The target was a DUF1905 domain-containing protein from Actinomycetes.

Target sequence: MDVDFEARLRLWDARKHDSWTFVDLPTDLADEIADAAEGVSRGFGSVRVEATIGTTTWRTSIFPGAETYVLPIKAAVRRRESVEAGDVARVRLRLVDVDGPA

Starting nanobody binder, numbered sequentially like the target: EVQLVESGGGLVQAGGSLRLSCAASGFTFSDIDYYWYRQAPGKEREWVAAIYEDGFTFYADSVKGRFTISRDNSKNTVYLQMNSLKPEDTAVYYCNVEDFTSSGISEDYWGQGTQVTVSS

Backbone model:
């Protein structure tokens, strides 16, 4: 499953100096992702994704937030793509199977 | 070459505590995010906790308030302090690192896992 959307980068907690930066997924996409990630429905941990902003792709997870999934945007990505909280970025997510020891 | 070595697992009674460690080596980057996952027999692997390079943490609802993830960058080590353990926490716990590259290709790195068994 591969989704593409625009989202505004936001501080996790605007009251903290070093608050983390993230984007919220559109709620309709969050519902589609939850269904695809479970295969059975209602599973509610993080979802493993390959995320792309600009030319930078990284593997990470989206996490359940208050109303929708949140995608943290790590500092290395923000530095490489020169984005910061307040900016709008085009985000592409591809759901990946969780790999690891069998 | 990247290596992840988990330790600290074992057998503990319900209500007890364990501290897991994951020693990472072979990285050339300072921008490392750590994850803990677990897998119980016959179940899918599930995410437990994450800690990002700048210190922010996220937890699965099932462990929030009981587990604490932390990191020591001087030792390239991530920890999982597990308190108030329940039989439902019984699983193999895996340390995971996402390697970030500028080419858009990333590699998953996983440890061998450490068994945690919580008896009632």

All structures and binding outcomes here are a model's predictions, and none was measured in an experiment.

## Design 1: E98L

By the model's reckoning, the E98L variant was a far stronger binder than the starting design. In the binder's CDR3, E98 had formed a salt bridge with target R48 and a hydrogen bond to the backbone of target R59. Leucine gave up both and packed against target R48, R59 and T60, while binder Y35 gained contacts with target S61 and F63. Arginine has a long, nonpolar stem, and covering it may have been worth more than a salt bridge that required stripping water from a carboxylate. This design became the incumbent.

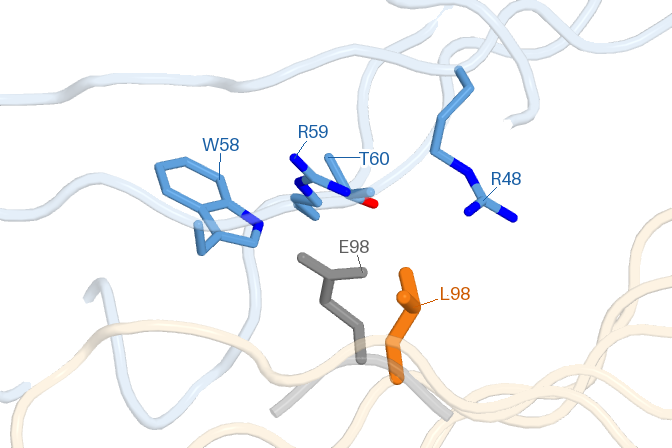
E98L, with the old side chain in gray, the new one in orange and target R48, W58, R59 and T60 in blue. Dashes in these pictures mark polar contacts in a single prediction; the text counts only contacts that most of the models share.

## Design 2: F100L

The F100L variant was predicted to engage the target less strongly than the incumbent did. The CDR3 phenylalanine had lain against target T56, W58, K74, A76, V77 and R80, whereas leucine reached only K74. Hydrophobicity alone was apparently insufficient, and a broad ring was needed to span this patch. F100 stayed.

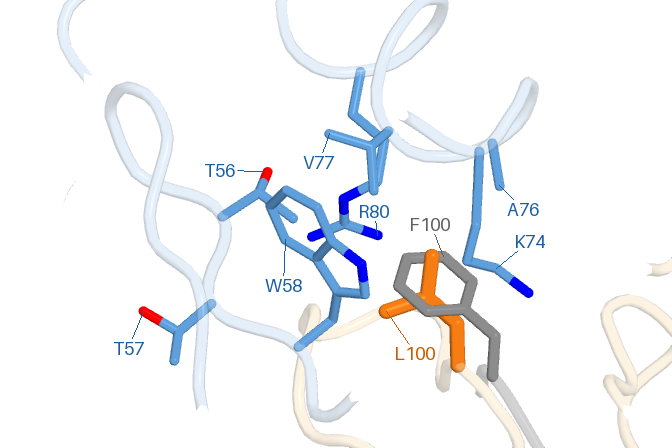
F100L beside target T56, W58, K74, A76, V77 and R80.

## Design 3: S102D, I105L, D108Q

S102D, I105L and D108Q were tested together in CDR3. The predicted verdict was a large loss, and the model could not place the binder reliably. In the incumbent, binder S102 had bonded to target R80 through its backbone, I105 had lacked a steady contact, and D108 had formed salt bridges with target R48 and R59. Glutamine removed that charge, but no single substitution could be blamed. All were discarded.

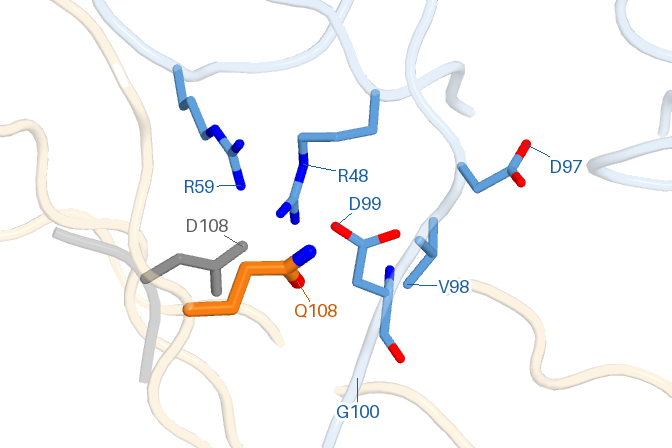
D108Q, laid onto the incumbent's pose, near target R48, R59 and D99.

## Design 4: G55N, S106T

In the model, the G55N and S106T variant bound more strongly than the incumbent. Binder position 55, in CDR2, made no lasting target contact before or after. In CDR3, threonine kept serine's packing and hydrogen bond at target R59 but lost its contact with target W58. Elsewhere, binder E53 gained a hydrogen bond to the backbone of target A75. These small shifts did not clearly explain the gain or assign it to either substitution. Both were carried forward.

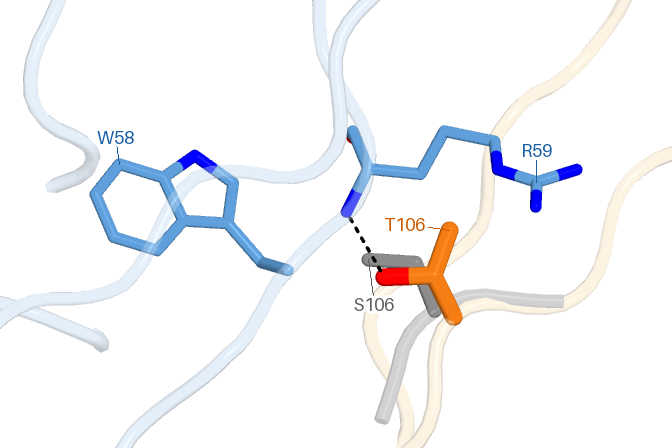
S106T beside target W58 and R59.

## Design 5: S103W

The S103W variant was expected to hold the target less tightly than the incumbent did. Serine at this CDR3 position had only grazed target R80, and tryptophan did no more, while binder F100 lost its packing against R80. The added bulk may have disturbed a useful neighbor without finding a surface of its own. S103 was retained.

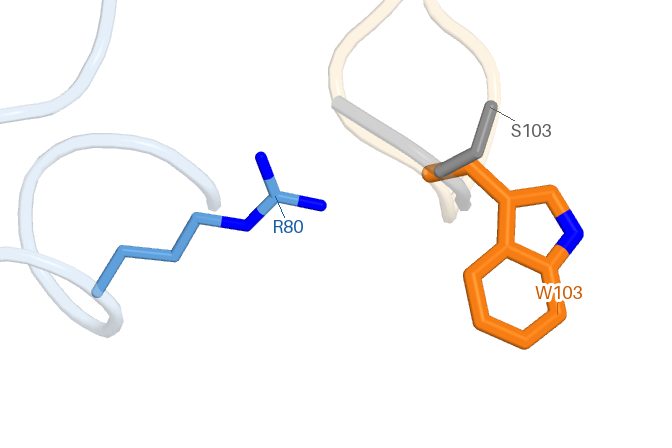
S103W near target R80.

## Design 6: F56V, F100V

For F56V with F100V, the computed verdict was a loss. In CDR2, F56 had packed against target W12 and W20, and valine kept only W20. In CDR3, V100 kept target W58 and K74 but lost A76, V77 and R80. The shrunken footprint at position 100 echoed design 2, although F56V could also have contributed. Neither was kept.

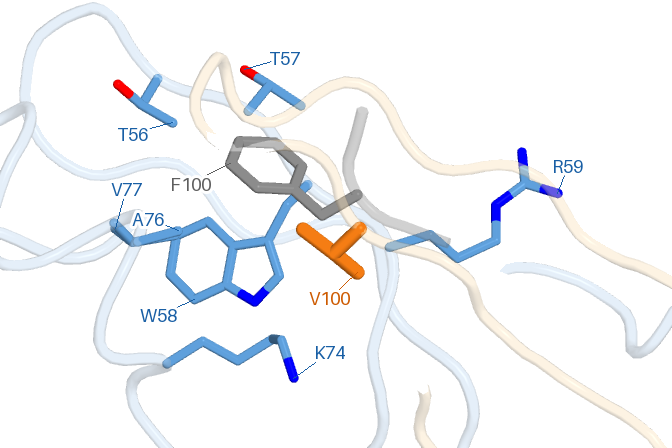
F100V beside target W58, K74, A76 and V77.

## Design 7: Y52W, G104M

By the model's estimate, the Y52W and G104M variant was a far weaker binder than the incumbent, with no dependable placement on the target. In CDR2, Y52 had packed against target W20, F63 and P72 and hydrogen-bonded to target T60. In CDR3, G104 had just brushed target T57 and R80. Tryptophan may have crowded its site, or methionine may have restricted a loop that relied on glycine's flexibility. The incumbent stood.

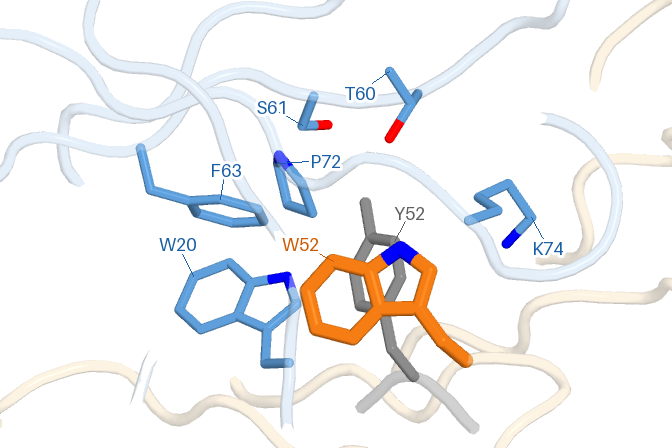
Y52W beside target W20, T60, F63 and P72.

## Design 8: D33W

The D33W variant was predicted to engage the target far less strongly than the incumbent did. The CDR1 aspartate had formed a salt bridge with target K74. Tryptophan packed against target F63 and P72 instead, and the binder shifted, also losing the contact between its D31 and target K74. New hydrophobic packing seemed a poor exchange for a charge pair and the original orientation. D33 stayed.

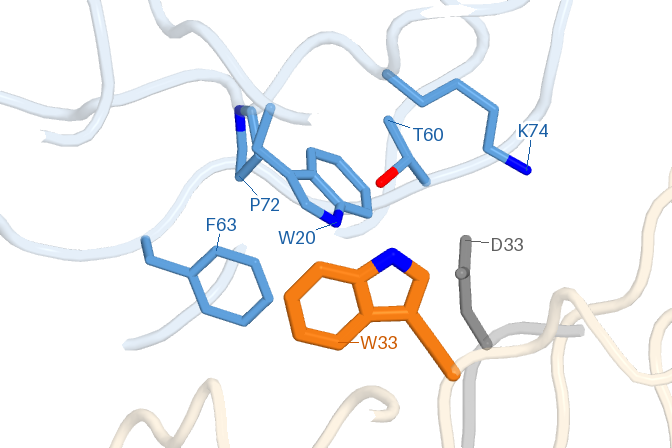
D33W among target F63, P72 and K74.

## Design 9: Y52L, D54K, F56S

Y52L, D54K and F56S changed CDR2 together, and the predicted verdict was a gain. Binder L52 kept the packing on target F63 and P72, giving up W20 and the hydrogen bond to T60. Binder K54 reached target D18 and W20, where aspartate had made no steady contact, and S56 still touched target W20. Binder E53 also gained packing on target K74 and a salt bridge with target R78.

Smaller side chains may have let the loop settle better, and lysine plausibly suited the acidic D18, but the credit belonged to the set. This design became the incumbent.

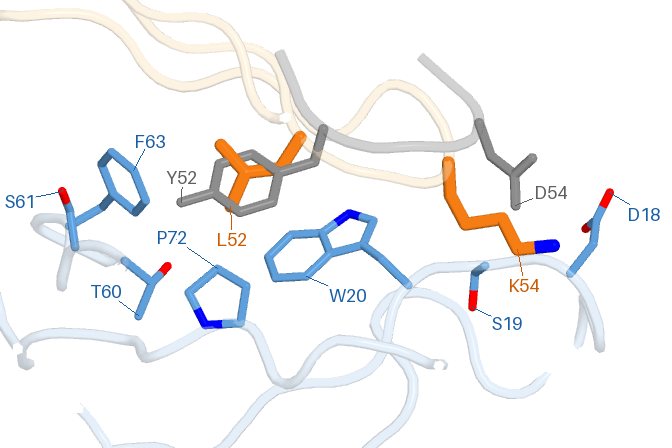
Y52L and D54K beside target D18, W20, F63 and P72.

## Design 10: S56L, S102L

As modelled, the S56L and S102L variant was about as good a binder as the incumbent. Binder L56 extended its packing from target W20 to F22 and P72, but binder K54 lost target D18 and binder F58 lost target W20. Binder L102 kept the hydrogen bond to target R80, as befitted a bond made by the backbone. Gains and losses may have cancelled, and the incumbent remained.

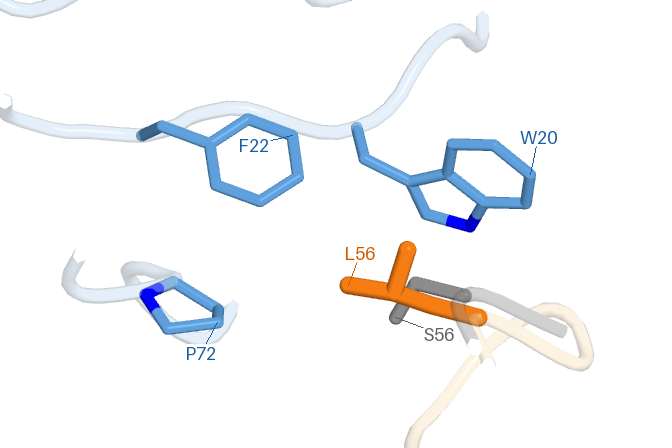
S56L beside target W20, F22 and P72.

## Design 11: S56D, G104N, T106I

The S56D, G104N and T106I variant was expected to grip the target far less firmly than the incumbent did. Binder D56 added a hydrogen bond to target W20, and N104 only skimmed target T55, T56, T57 and R80. Binder I106 packed on target W58 and R59 but, lacking a hydroxyl, lost the bond to the R59 backbone. That lost bond, the new charge or the replaced glycine could each have been costly. None was adopted.

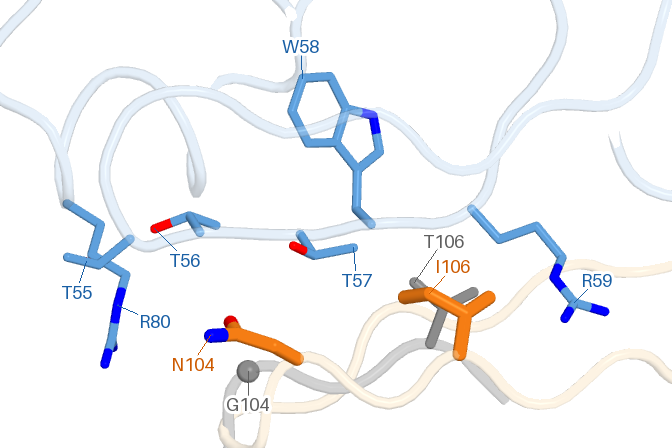
T106I and G104N near target T55, T56, T57, W58, R59 and R80.

## Design 12: Y35R, L98D

For Y35R with L98D, the model's verdict was a large loss. In CDR1, Y35 had hydrogen-bonded to the side chain and backbone of target S61 and packed on S61 and F63. Arginine kept one bond, lost the packing and put positive charge near target R48. Binder D98 traded leucine's packing for a salt bridge with that same R48. Although the effects could not be separated, the result agreed with design 1 in favoring leucine over an acid. Both were dropped.

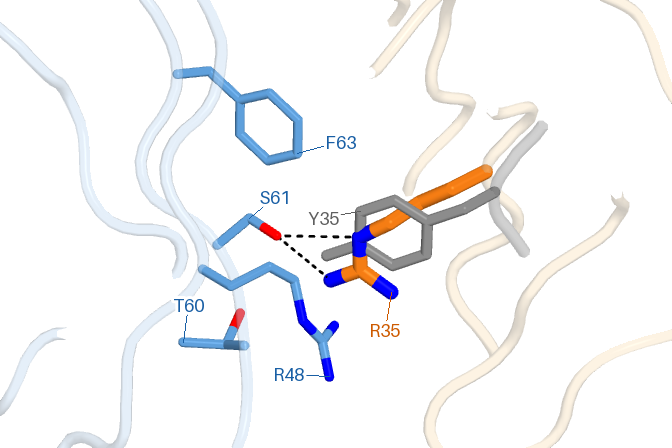
Y35R beside target R48, T60, S61 and F63.

## Design 13: L52K

By the model's reckoning, the L52K variant was a far weaker binder than the incumbent, and its position on the target was uncertain. Binder L52 had rested against target F63 and P72. This single substitution suggested that their nonpolar surface could not accommodate a charged group drawn out of water. L52 was retained.

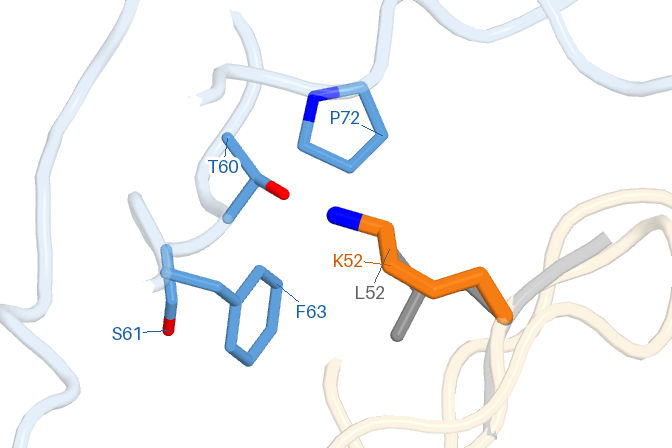
L52K, laid onto the incumbent's pose, near target F63 and P72.

## Design 14: D31F, G104E

The D31F and G104E variant was predicted to engage the target less strongly than the incumbent did. In CDR1, D31 had packed against target K74 and formed a salt bridge with it. Neither F31 nor E104 found a steady target contact. The lost charge pair was a plausible cause, though another glycine replacement came with it. The incumbent was unchanged.

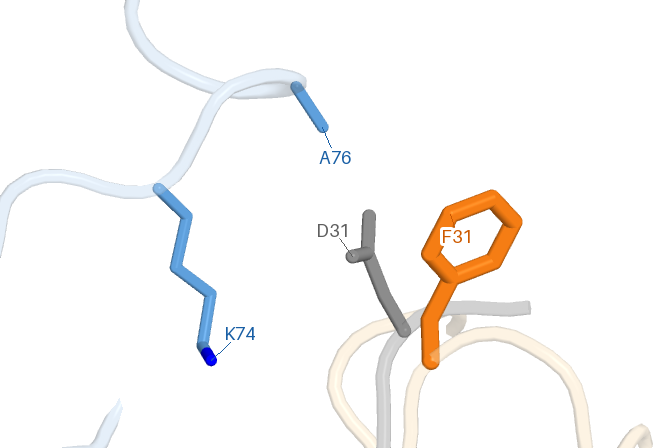
D31F near target K74 and A76.

## Design 15: S56A, D108G

For S56A with D108G, the computed verdict was roughly neutral. Alanine touched target W20 as serine had. Glycine lost the salt bridges with target R48 and R59, but also removed a negative charge close to target D99, and binder W110 gained packing and a hydrogen bond with D99. Relief of repulsion may have offset the lost attraction. The charge at position 108 thus looked dispensable, making its removal alone an unlikely explanation for design 3. The incumbent stayed.

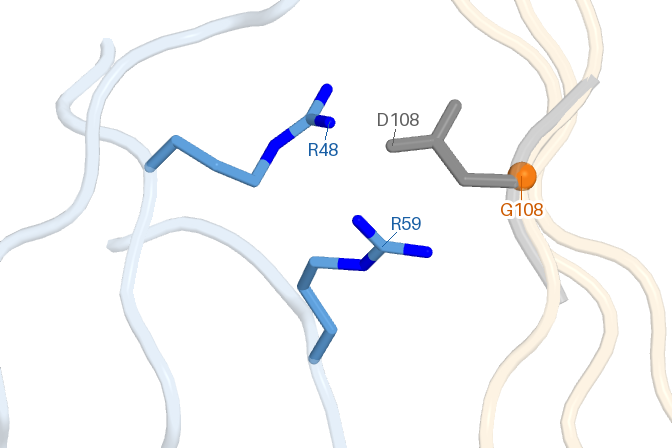
D108G beside target R48 and R59.

## Design 16: Y35R, S103L

In the model, the Y35R and S103L variant bound more weakly than the incumbent. Binder R35 again lost tyrosine's packing and sat near the like-charged target R48, while L103, like serine, scarcely reached target R80. The predicted loss was smaller than in design 12, hinting that L98D had added harm there, although the accompanying substitutions differed. Neither was kept.

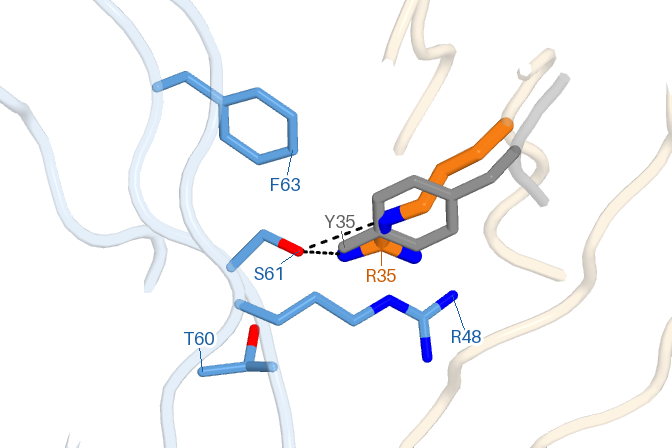
Y35R near target R48, S61 and F63.

## Design 17: L52A, D108W

The L52A and D108W variant was expected to bind far less strongly than the incumbent did, and no trustworthy complex emerged. Alanine was probably too short to cover target F63 and P72 as leucine had. Tryptophan put a large ring where aspartate had paired with target R48 and R59. Either a cavity or crowding could have been responsible, and both substitutions were discarded.

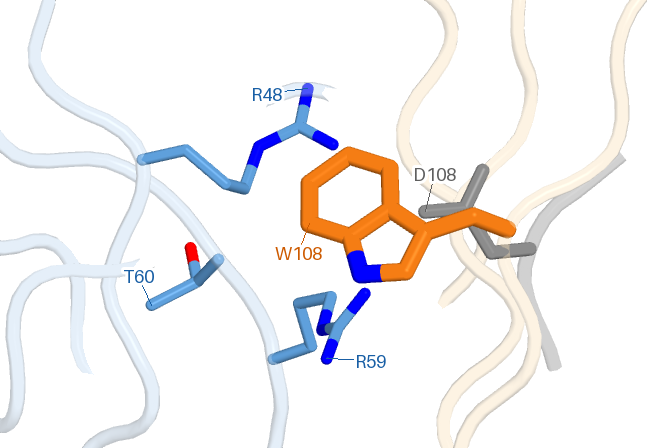
D108W, laid onto the incumbent's pose, near target R48, R59 and T60.

## Design 18: Y35L, N96Y, T106D

For Y35L, N96Y and T106D together, the predicted verdict was a large loss. Binder L35 kept target F63 but lost the hydrogen bonds to target S61. In CDR3, Y96 preserved asparagine's bond to target R48 and added packing, while binder Y37 lost its own bond to R48. Binder D106 made only glancing contact with target R59, despite their opposite charges. The combined loss of hydrogen bonds probably outweighed the new packing, and the incumbent stood.

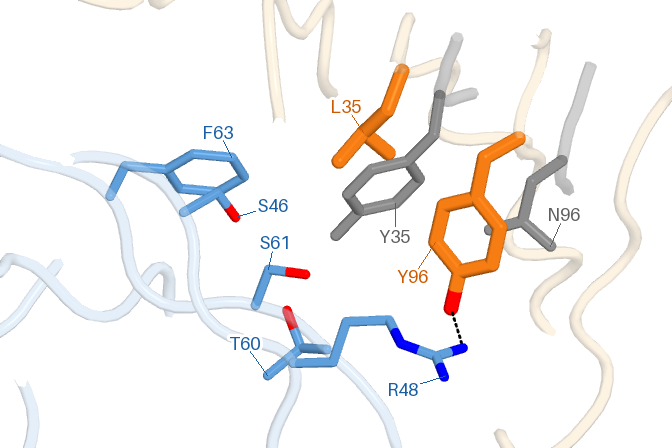
Y35L and N96Y beside target S46, R48, T60, S61 and F63.

## What the predictions favored

Design 9 was the best overall. It carried Y52L, D54K, G55N, F56S, E98L and S106T, had a confidently modelled interface and was predicted to bind far more strongly than the starting nanobody.

Final sequence: EVQLVESGGGLVQAGGSLRLSCAASGFTFSDIDYYWYRQAPGKEREWVAAILEKNSTFYADSVKGRFTISRDNSKNTVYLQMNSLKPEDTAVYYCNVLDFTSSGITEDYWGQGTQVTVSS

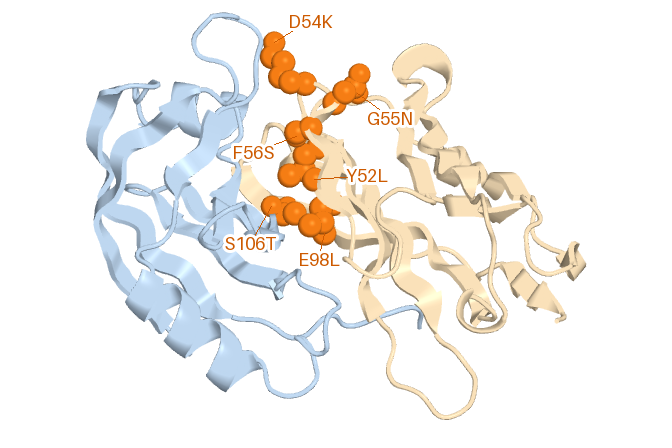
The final complex, with the target in pale blue, the binder in pale orange and side chains that differ from the start as orange spheres.

The predictions favored nonpolar packing at three binder positions: leucine at 98 against target R48 and R59, a broad phenylalanine ring at 100 between target W58 and the helix bearing A76 and V77, and a medium-sized hydrophobe at 52 on target F63 and P72. Binder F58 and framework residues Y37, W47 and W110 supplied further packing, though they were never varied.

Among polar contacts, the predictions favored aspartate at binder position 33, and probably 31, facing target K74. Evidence from combined substitutions also supported tyrosine at 35 for target S61 and F63, and a small hydroxyl side chain at 106 for the backbone of target R59. Binder positions 56, 102 and 108 tolerated some changes.

The predictions argued against an acid at binder position 98, lysine at 52, a smaller side chain at 100 and tryptophan at 33 or 103. Less directly, they discouraged arginine at 35 and any of the tested replacements for G104.